The target is a superinfection exclusion protein from Morganella, or possibly one domain of it. Its binding site combines strands bearing aromatic and other hydrophobic side chains with loops that offer both nonpolar and charged residues.

The target sequence is: MDNEIYRPKLQVWHIPQIPGKAFNVDVESVTEAVKVMETLAAYDQFQYDNNIKPDYSNMNGLNIFNEIDQEYYSWDAECDLFYTDSPKDFLSLLIENNMTEDEFNKNHPAHYDFMRTTSLK

The starting binder is a nanobody of 117 residues: QWQLVESGGGLVQAGGSLRLSCTASGFLIKRLPTGWYRQTAGNEREWVAFIFTNNQTAYADSVKGRFTISRDNAKNTVYLQMNSLKPEDTAVYYCAAGRDFNTPDSWGQGTPVTVSS

Backbone model:
Amino acid sequence: MDNEIYRPKLQVWHIPQIPGKAFNVDVESVTEAVKVMETLAAYDQFQYDNNIKPDYSNMNGLNIFNEIDQEYYSWDAECDLFYTDSPKDFLSLLIENNMTEDEFNKNHPAHYDFMRTTSLK
Amino acid sequence: QWQLVESGGGLVQAGGSLRLSCTASGFLIKRLPTGWYRQTAGNEREWVAFIFTNNQTAYADSVKGRFTISRDNAKNTVYLQMNSLKPEDTAVYYCAAGRDFNTPDSWGQGTPVTVSS
């Protein structure tokens, strides 16, 4: 029963034009987050290249929800093998270590349990 | 109450350097995008530099290569290192924090910078 792995809320933020508001997208995994981030950035370039918009200056990242604080913080991943705050680098590190994101989450459950159980305030 | 307090402004010769500081109270600066704006008399505030929660940075074209924004989370402080200053950099510099840069959640009082030729 209690072997269920906690799955935090993850949200991509994407600013198409700095300075400006972020467009937010809820995602189920870091793998999905990277795809969304790359897709949104590529769409900005497509619109510029095809004269749909006059310019762009985008930036994006991934947030993770803290259940105690009820707030989003910048995502990162830490285990005994590595630390990263880059969702794209995380996927590369998984490949280098011959594991999937699901396998990482199963084998390193503590990295997200902190966000469920601890205030960062 | 959220507060931002700037310091480090002053008078400097062209080609010189200044370091501005912005210390937050009432909130953790690492949770919000934070940045610097500047304003000359009779003009709207213009953005200068931002640092995002994931440590990515962005700079206005007029300051790229000369200014560097950084953050010290332990001191709850954001810095703006201004090098190779020009008379055109003369302005009141404001620190601001918030996820919407058009309407930041908090502003500092401003710190004047004068660059003489």

Numbering runs sequentially along each chain and follows no antibody scheme. All structures and binding outcomes here are computed predictions, with no experiment behind them. Each mutant is made from, and compared with, the best design so far, called the parent sequence.

Does changing asparagine 54 to serine make a better or a worse binder? In the binder's CDR2 loop, Asn54 rests against target Trp13 and hydrogen-bonds to the backbone of target Asn60. The prediction is a far worse binder, with no reliable placement on the target. The shorter serine may be unable to keep those contacts in this setting.

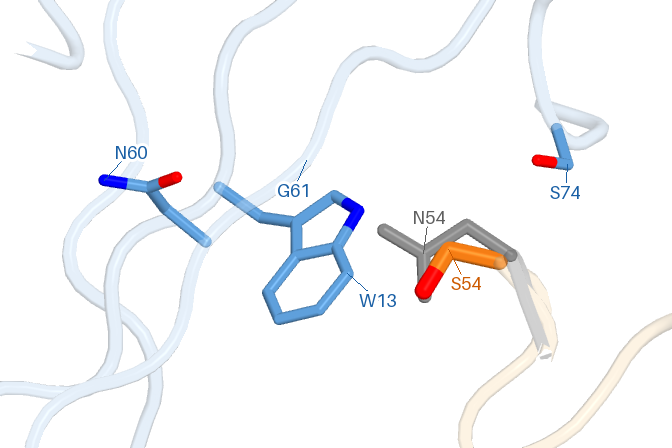
Asparagine 54 to serine is overlaid on the parent's pose, with the old side chain gray, the new one orange and target Trp13, Asn60, Gly61 and Ser74 blue. Dashes in these pictures mark polar contacts in a single prediction; the text follows the consensus of the predictions, so the two can differ.

Is it harmful or helpful to combine asparagine 55 to arginine in CDR2 with arginine 99 to glutamine and aspartate 100 to leucine in CDR3? Binder Asn55 and Arg99 only graze target Asp85 and Tyr72, respectively, while binder Asp100 forms a salt bridge with target Lys21. Very harmful, the modelling suggests. No dependable pose emerges, and although losing the salt bridge may matter, the three effects cannot be separated.

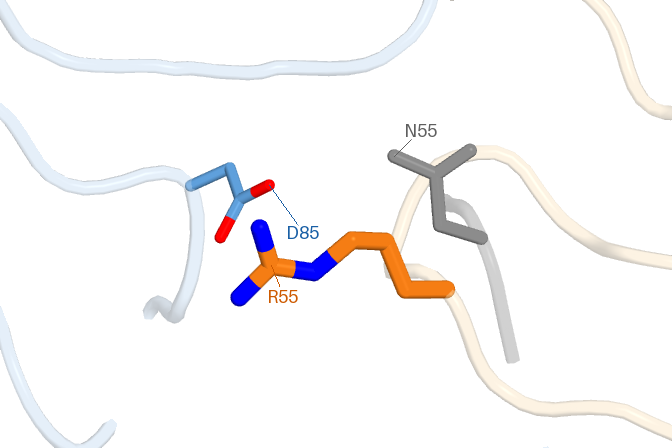
Asparagine 55 to arginine is shown beside target Asp85.

Which way does affinity shift with phenylalanine 52 to arginine and threonine 53 to isoleucine? In CDR2, Phe52 nestles among target Trp13, Ile15, Ile18 and Met59, and Thr53 brushes target Ser74. Predicted affinity drops steeply, and the binder finds no convincing position. A charge would plausibly suit that hydrophobic patch poorly, though the isoleucine may contribute too.

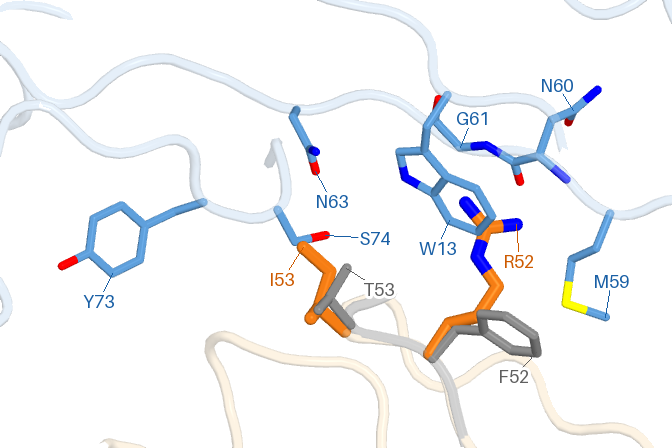
Phenylalanine 52 to arginine and threonine 53 to isoleucine are overlaid on the parent's pose near target Trp13, Met59 and Ser74.

What is the expected outcome of asparagine 55 to arginine with arginine 99 to aspartate? The old residues make only glancing contact with target Asp85 and Tyr72. Binding probably improves, and this mutant becomes the parent sequence. Binder Arg55 forms a salt bridge with target Asp85, binder Asp99 has no lasting contact, and binder Asp100 loses its bridge to target Lys21. The new charge pair may explain the gain, but neither replacement is tested alone here.

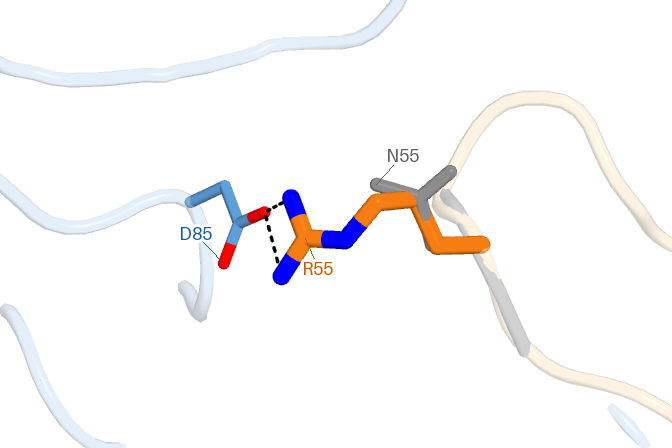
Asparagine 55 to arginine appears with target Asp85.

What would you anticipate from threonine 53 to serine, asparagine 54 to serine and aspartate 99 to arginine together? Binder Thr53 skims target Asn63 and Ser74, binder Asn54 leans on target Trp13, and binder Asp99 has no regular partner. A large improvement is predicted, and all three replacements enter the parent sequence.

The binder shifts its pose. Its Ser53 lightly contacts target Ser74 and Asp85, its Ser54 sits against target Asp85, and its Arg99 lies on target Tyr72. Elsewhere, binder Trp2 meets target Lys121, binder Lys30 pairs with target Asp76, and binder Arg31 makes a backbone-to-backbone hydrogen bond with target Ser74. In exchange, Arg31 gives up its salt bridge to target Glu71, and binder Phe52 leaves target Ile15 and Ile18. Since Ser54 alone fares badly, its value seems to depend on its company, and two small neighbours may permit the new fit.

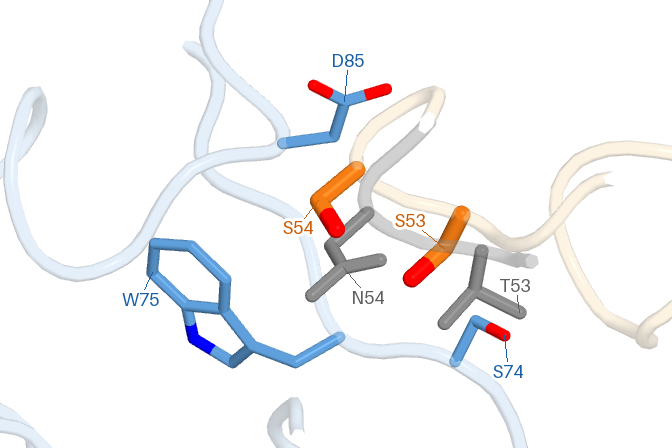
Asparagine 54 to serine and threonine 53 to serine are shown near target Ser74, Trp75 and Asp85, with the old binder overlaid on the new pose.

Do glycine 26 to valine, in CDR1, and serine 53 to asparagine give a better or a worse binder? Binder Gly26 just reaches target Leu120, and binder Ser53 grazes target Ser74 and Asp85. Neither; predicted binding stays comparable, and the parent sequence is kept. Binder Val26 has no stable contact, while binder Asn53 lies against target Asp85 and hydrogen-bonds to its backbone. An added hydrogen bond need not bring a net gain.

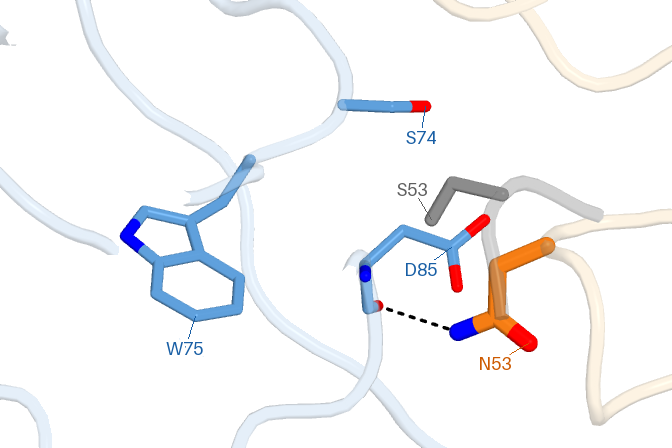
Serine 53 to asparagine is shown with target Ser74, Trp75 and Asp85.

Is lysine 30 to arginine harmful or helpful, given that this CDR1 lysine forms a salt bridge with target Asp76? Harmful, according to the prediction. The bridge survives and binder Ser53 gains a hydrogen bond to target Ser74, but binder Trp2 and Arg31 lose their packing against target Lys121 and Met115, respectively. The bulkier charged group may unsettle nearby contacts.

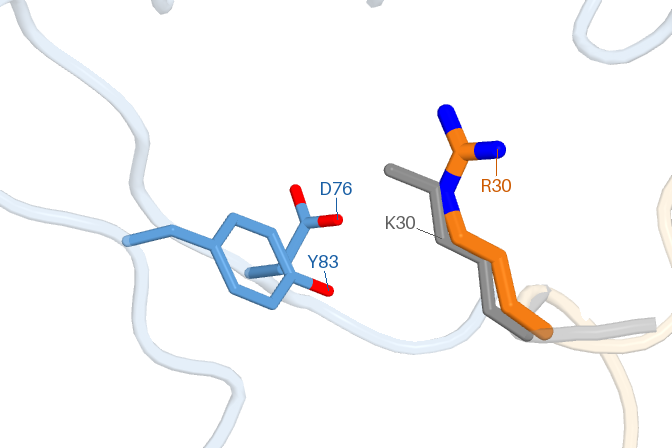
Lysine 30 to arginine appears beside target Asp76 and Tyr83.

In which direction does arginine 99 to glutamate move affinity? The parent's arginine lies against target Tyr72. Sharply downward, in the model, with no trustworthy pose. Glutamate may sacrifice that packing and repel target Glu71. Aspartate is tolerated here in an earlier parent, so any penalty on negative charge presumably depends on the pose.

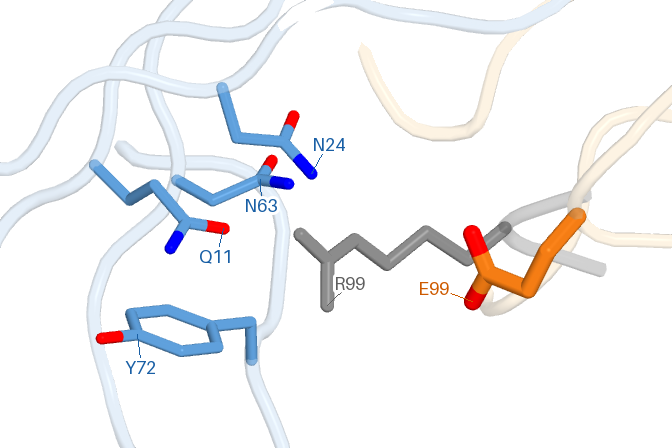
Arginine 99 to glutamate is shown with target Gln11, Asn24, Asn63 and Tyr72.

What should we expect from lysine 30 to arginine combined with serine 53 to threonine? Binder Lys30 pairs with target Asp76, and binder Ser53 brushes target Ser74 and Asp85. Predicted binding is greatly diminished, and no clear pose is found. Arg30 alone does less damage, suggesting that threonine's extra methyl group fits poorly beside binder Ser54.

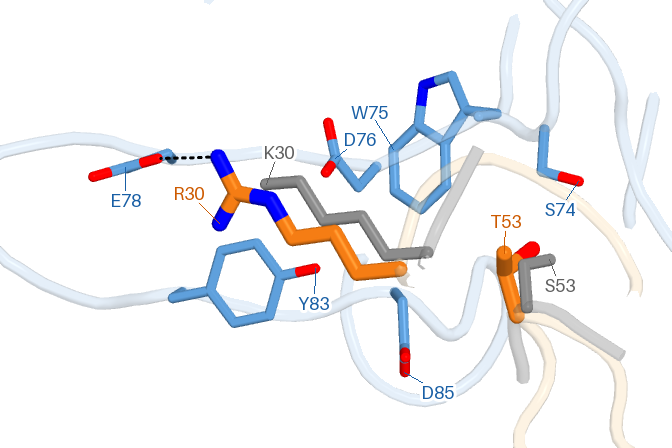
Lysine 30 to arginine and serine 53 to threonine appear near target Ser74, Asp76, Tyr83 and Asp85.

If you tried leucine 32 to aspartate, where the CDR1 leucine presses against target Tyr73, what would you anticipate? A steep decline is predicted, and the binder cannot be placed with confidence. A short, charged side chain is probably a poor substitute for a hydrophobic one against this aromatic ring.

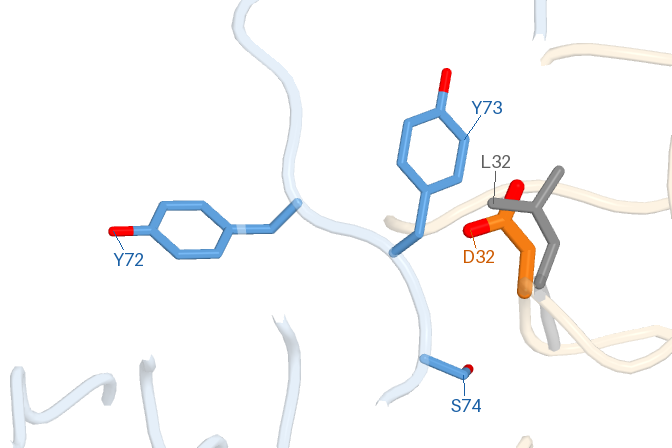
Leucine 32 to aspartate is overlaid on the parent's pose beside target Tyr72, Tyr73 and Ser74.

Is the binder better or worse with serine 53 to threonine, glutamine 56 to glutamate and phenylalanine 101 to tryptophan? Binder Ser53 skims target Ser74 and Asp85, while binder Gln56 contacts target Met59 and hydrogen-bonds to the backbone of target Asn60. In CDR3, Phe101 covers target Ile15 and Pro19. Far worse, by prediction.

The pose changes: binder Thr53 hydrogen-bonds to target Asp55, binder Trp101 engages target Ser57 and Asn58, and binder Glu56 has no steady partner. Binder Lys30 loses target Asp76, and binder Arg31 loses target Tyr73 and Ser74. The new contacts apparently cannot repay those CDR1 losses, though no single replacement can be blamed.

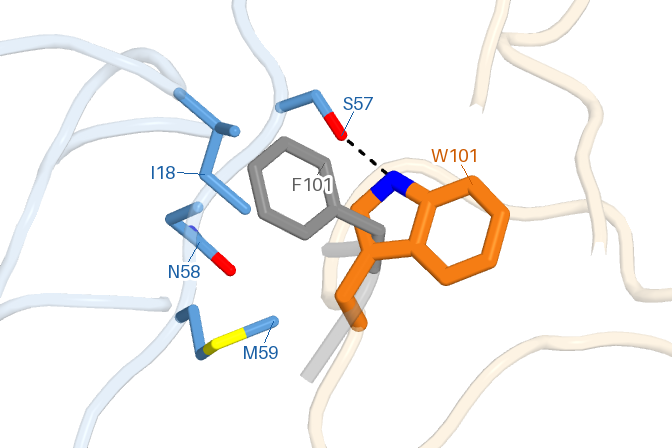
Phenylalanine 101 to tryptophan is shown near target Ile18, Ser57, Asn58 and Met59, with the old binder overlaid on the new pose.

Does arginine 55 to asparagine harm or help? In the present parent, this arginine only grazes target Asp85. It is predicted to help, and the mutant becomes the parent sequence. Binder Asn55 makes no persistent contact, but binder Ser54 gains a hydrogen bond to the backbone of target Asp85. With its earlier salt bridge gone, the arginine may have been hindering its neighbour.

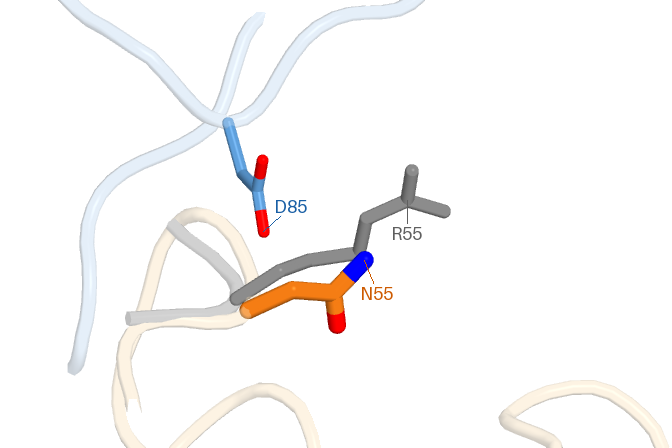
Arginine 55 to asparagine is shown beside target Asp85.

Which way does phenylalanine 101 to tryptophan shift affinity on its own? The phenylalanine rests on target Ile15, Ile18 and Pro19. Neither way; computed affinity is about the same, and the parent sequence stays. Tryptophan covers the same residues, so this hydrophobic patch seems to accept either ring.

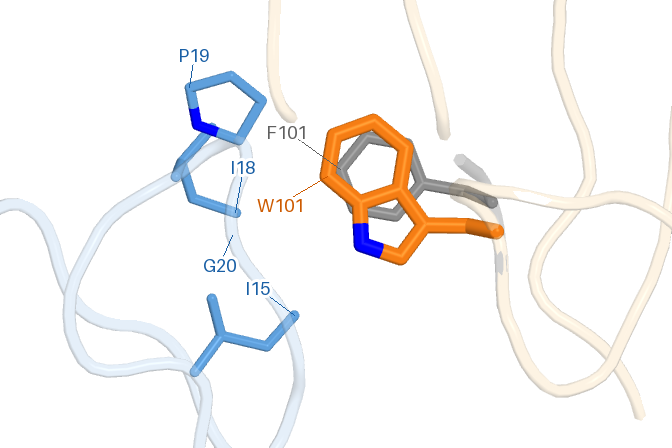
Phenylalanine 101 to tryptophan appears with target Ile15, Ile18, Pro19 and Gly20.

What is the likely result of phenylalanine 52 to isoleucine, where the ring sits against target Trp13 and Met59? Binding is expected to diminish. Isoleucine keeps both partners, yet binder Ser54 loses its bond to the backbone of target Asp85. Binder Arg99 also loses target Tyr72 and the salt bridge it makes with target Glu71 in this parent. The flat ring may position the binder in a way that a branched side chain cannot.

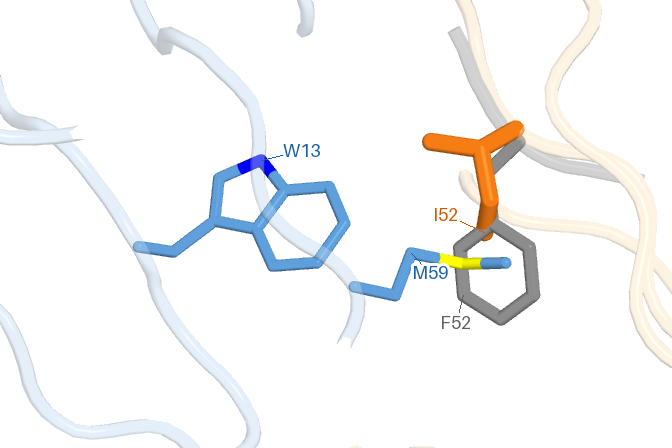
Phenylalanine 52 to isoleucine is shown against target Trp13 and Met59.

What would you anticipate from serine 53 to tyrosine with serine 54 to asparagine? Binder Ser53 lightly touches target Trp13, Gly61, Ser74 and Asp85, while binder Ser54 hydrogen-bonds to both the side chain and the backbone of that aspartate. A large decline is predicted. Binder Tyr53 presses on target Trp13, Gly61 and Ser74 and bonds to the backbone of target Leu62. However, binder Asn54 lacks the bond to the backbone of target Asp85, and binder Asn102 loses one to the backbone of target Gly20. The added bulk may disturb the fit despite making new contacts.

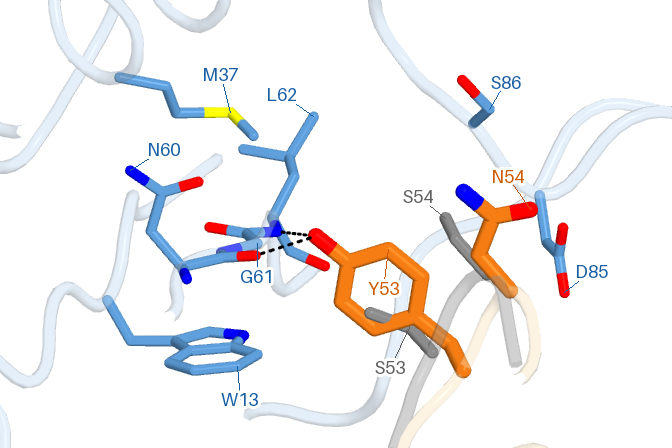
Serine 53 to tyrosine and serine 54 to asparagine appear near target Trp13, Gly61, Leu62 and Asp85.

Does arginine 31 to serine yield a better or a worse binder? This CDR1 arginine lies against target Tyr73 and Leu120, hydrogen-bonds with target Ser74 and forms a salt bridge with target Asp76. A far worse one, the model says, with no credible pose. Serine could retain backbone bonds, but it probably lacks the reach and charge needed for the rest.

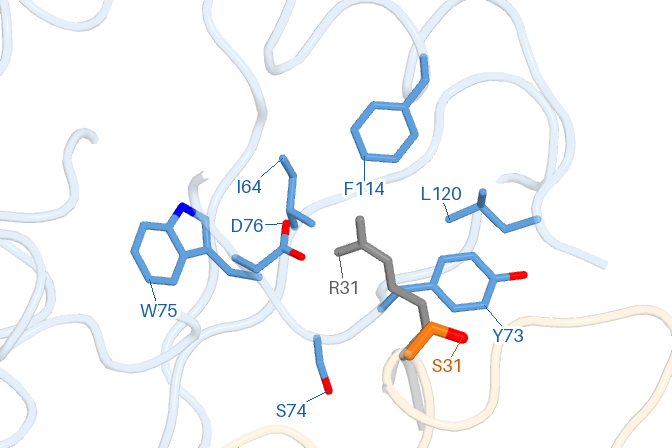
Arginine 31 to serine is overlaid on the parent's pose near target Tyr73, Ser74, Asp76 and Leu120.

Is combining lysine 30 to histidine, serine 54 to leucine and arginine 99 to tyrosine harmful or helpful? Binder Lys30 pairs with target Asp76, binder Ser54 hydrogen-bonds with target Asp85, and binder Arg99 engages target Glu71 and Tyr72. Very harmful, by prediction. Binder His30 makes only faint contacts, and binder Leu54 keeps just the bond from its own backbone to target Asp85. Binder Tyr99 finds target Trp13, Asn63, Tyr73 and Ser74, but binder Phe101 and Asn102 lose target Ile18 and Gly20, respectively. The lost salt bridges may outweigh the gains, though the replacements cannot be judged separately.

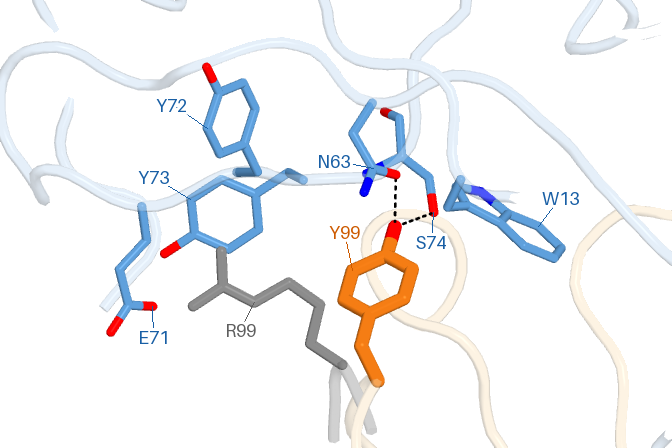
Arginine 99 to tyrosine is shown with target Trp13, Asn63, Glu71, Tyr72, Tyr73 and Ser74.

The best design overall is the parent sequence produced by arginine 55 to asparagine: QWQLVESGGGLVQAGGSLRLSCTASGFLIKRLPTGWYRQTAGNEREWVAFIFSSNQTAYADSVKGRFTISRDNAKNTVYLQMNSLKPEDTAVYYCAAGRDFNTPDSWGQGTPVTVSS

Its interface is modelled with confidence, and its predicted binding is far better than the starting binder's. Because binder positions 55 and 99 have reverted, it differs from the start only by threonine 53 to serine and asparagine 54 to serine. The latter alone is strongly disfavoured, so position 53 makes the difference when position 54 is serine.

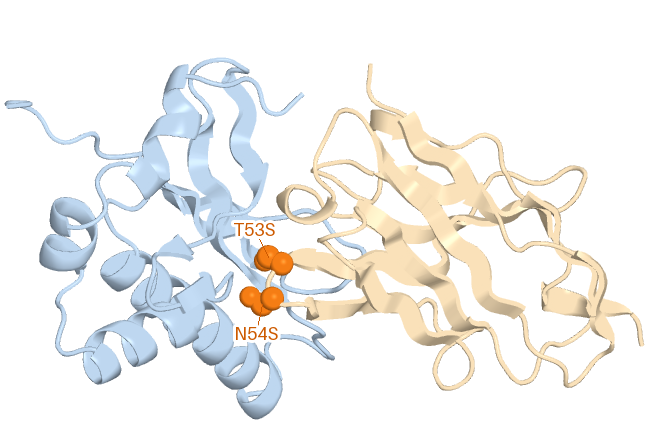
The final complex shows the target in pale blue and the binder in pale orange, with the side chains that differ from the start as orange spheres.

For this target, the predictions favour positive binder side chains facing its acidic residues: Lys30 and Arg31 at target Asp76, framework Arg71 at target Asp85, and Arg99 at target Glu71, beside Tyr72. They also favour hydrophobic cover, with binder Leu32 on target Tyr73, an aromatic Phe52 on target Trp13 and Met59, and phenylalanine or tryptophan at binder position 101 on target Ile15, Ile18 and Pro19. Small, polar residues suit binder positions 53 and 54 near target Asp85, with serine at both in the best design and asparagine apparently tolerated at 53. Binder Trp2, Trp47, Gln56 and Asn102 add packing or hydrogen bonds to the target's backbone, though none is tested alone.

The predictions disfavour charge on the hydrophobic patches, a short side chain at binder position 31, threonine at 53 beside Ser54 and, in the final pose, glutamate at 99 or arginine at 55. Mutants with large side chains at 53 or 54 also fare poorly, although each carries other replacements. Even lysine 30 to arginine and phenylalanine 52 to isoleucine lower predicted binding while keeping their local partners, so a replacement is best judged by what happens across the whole interface.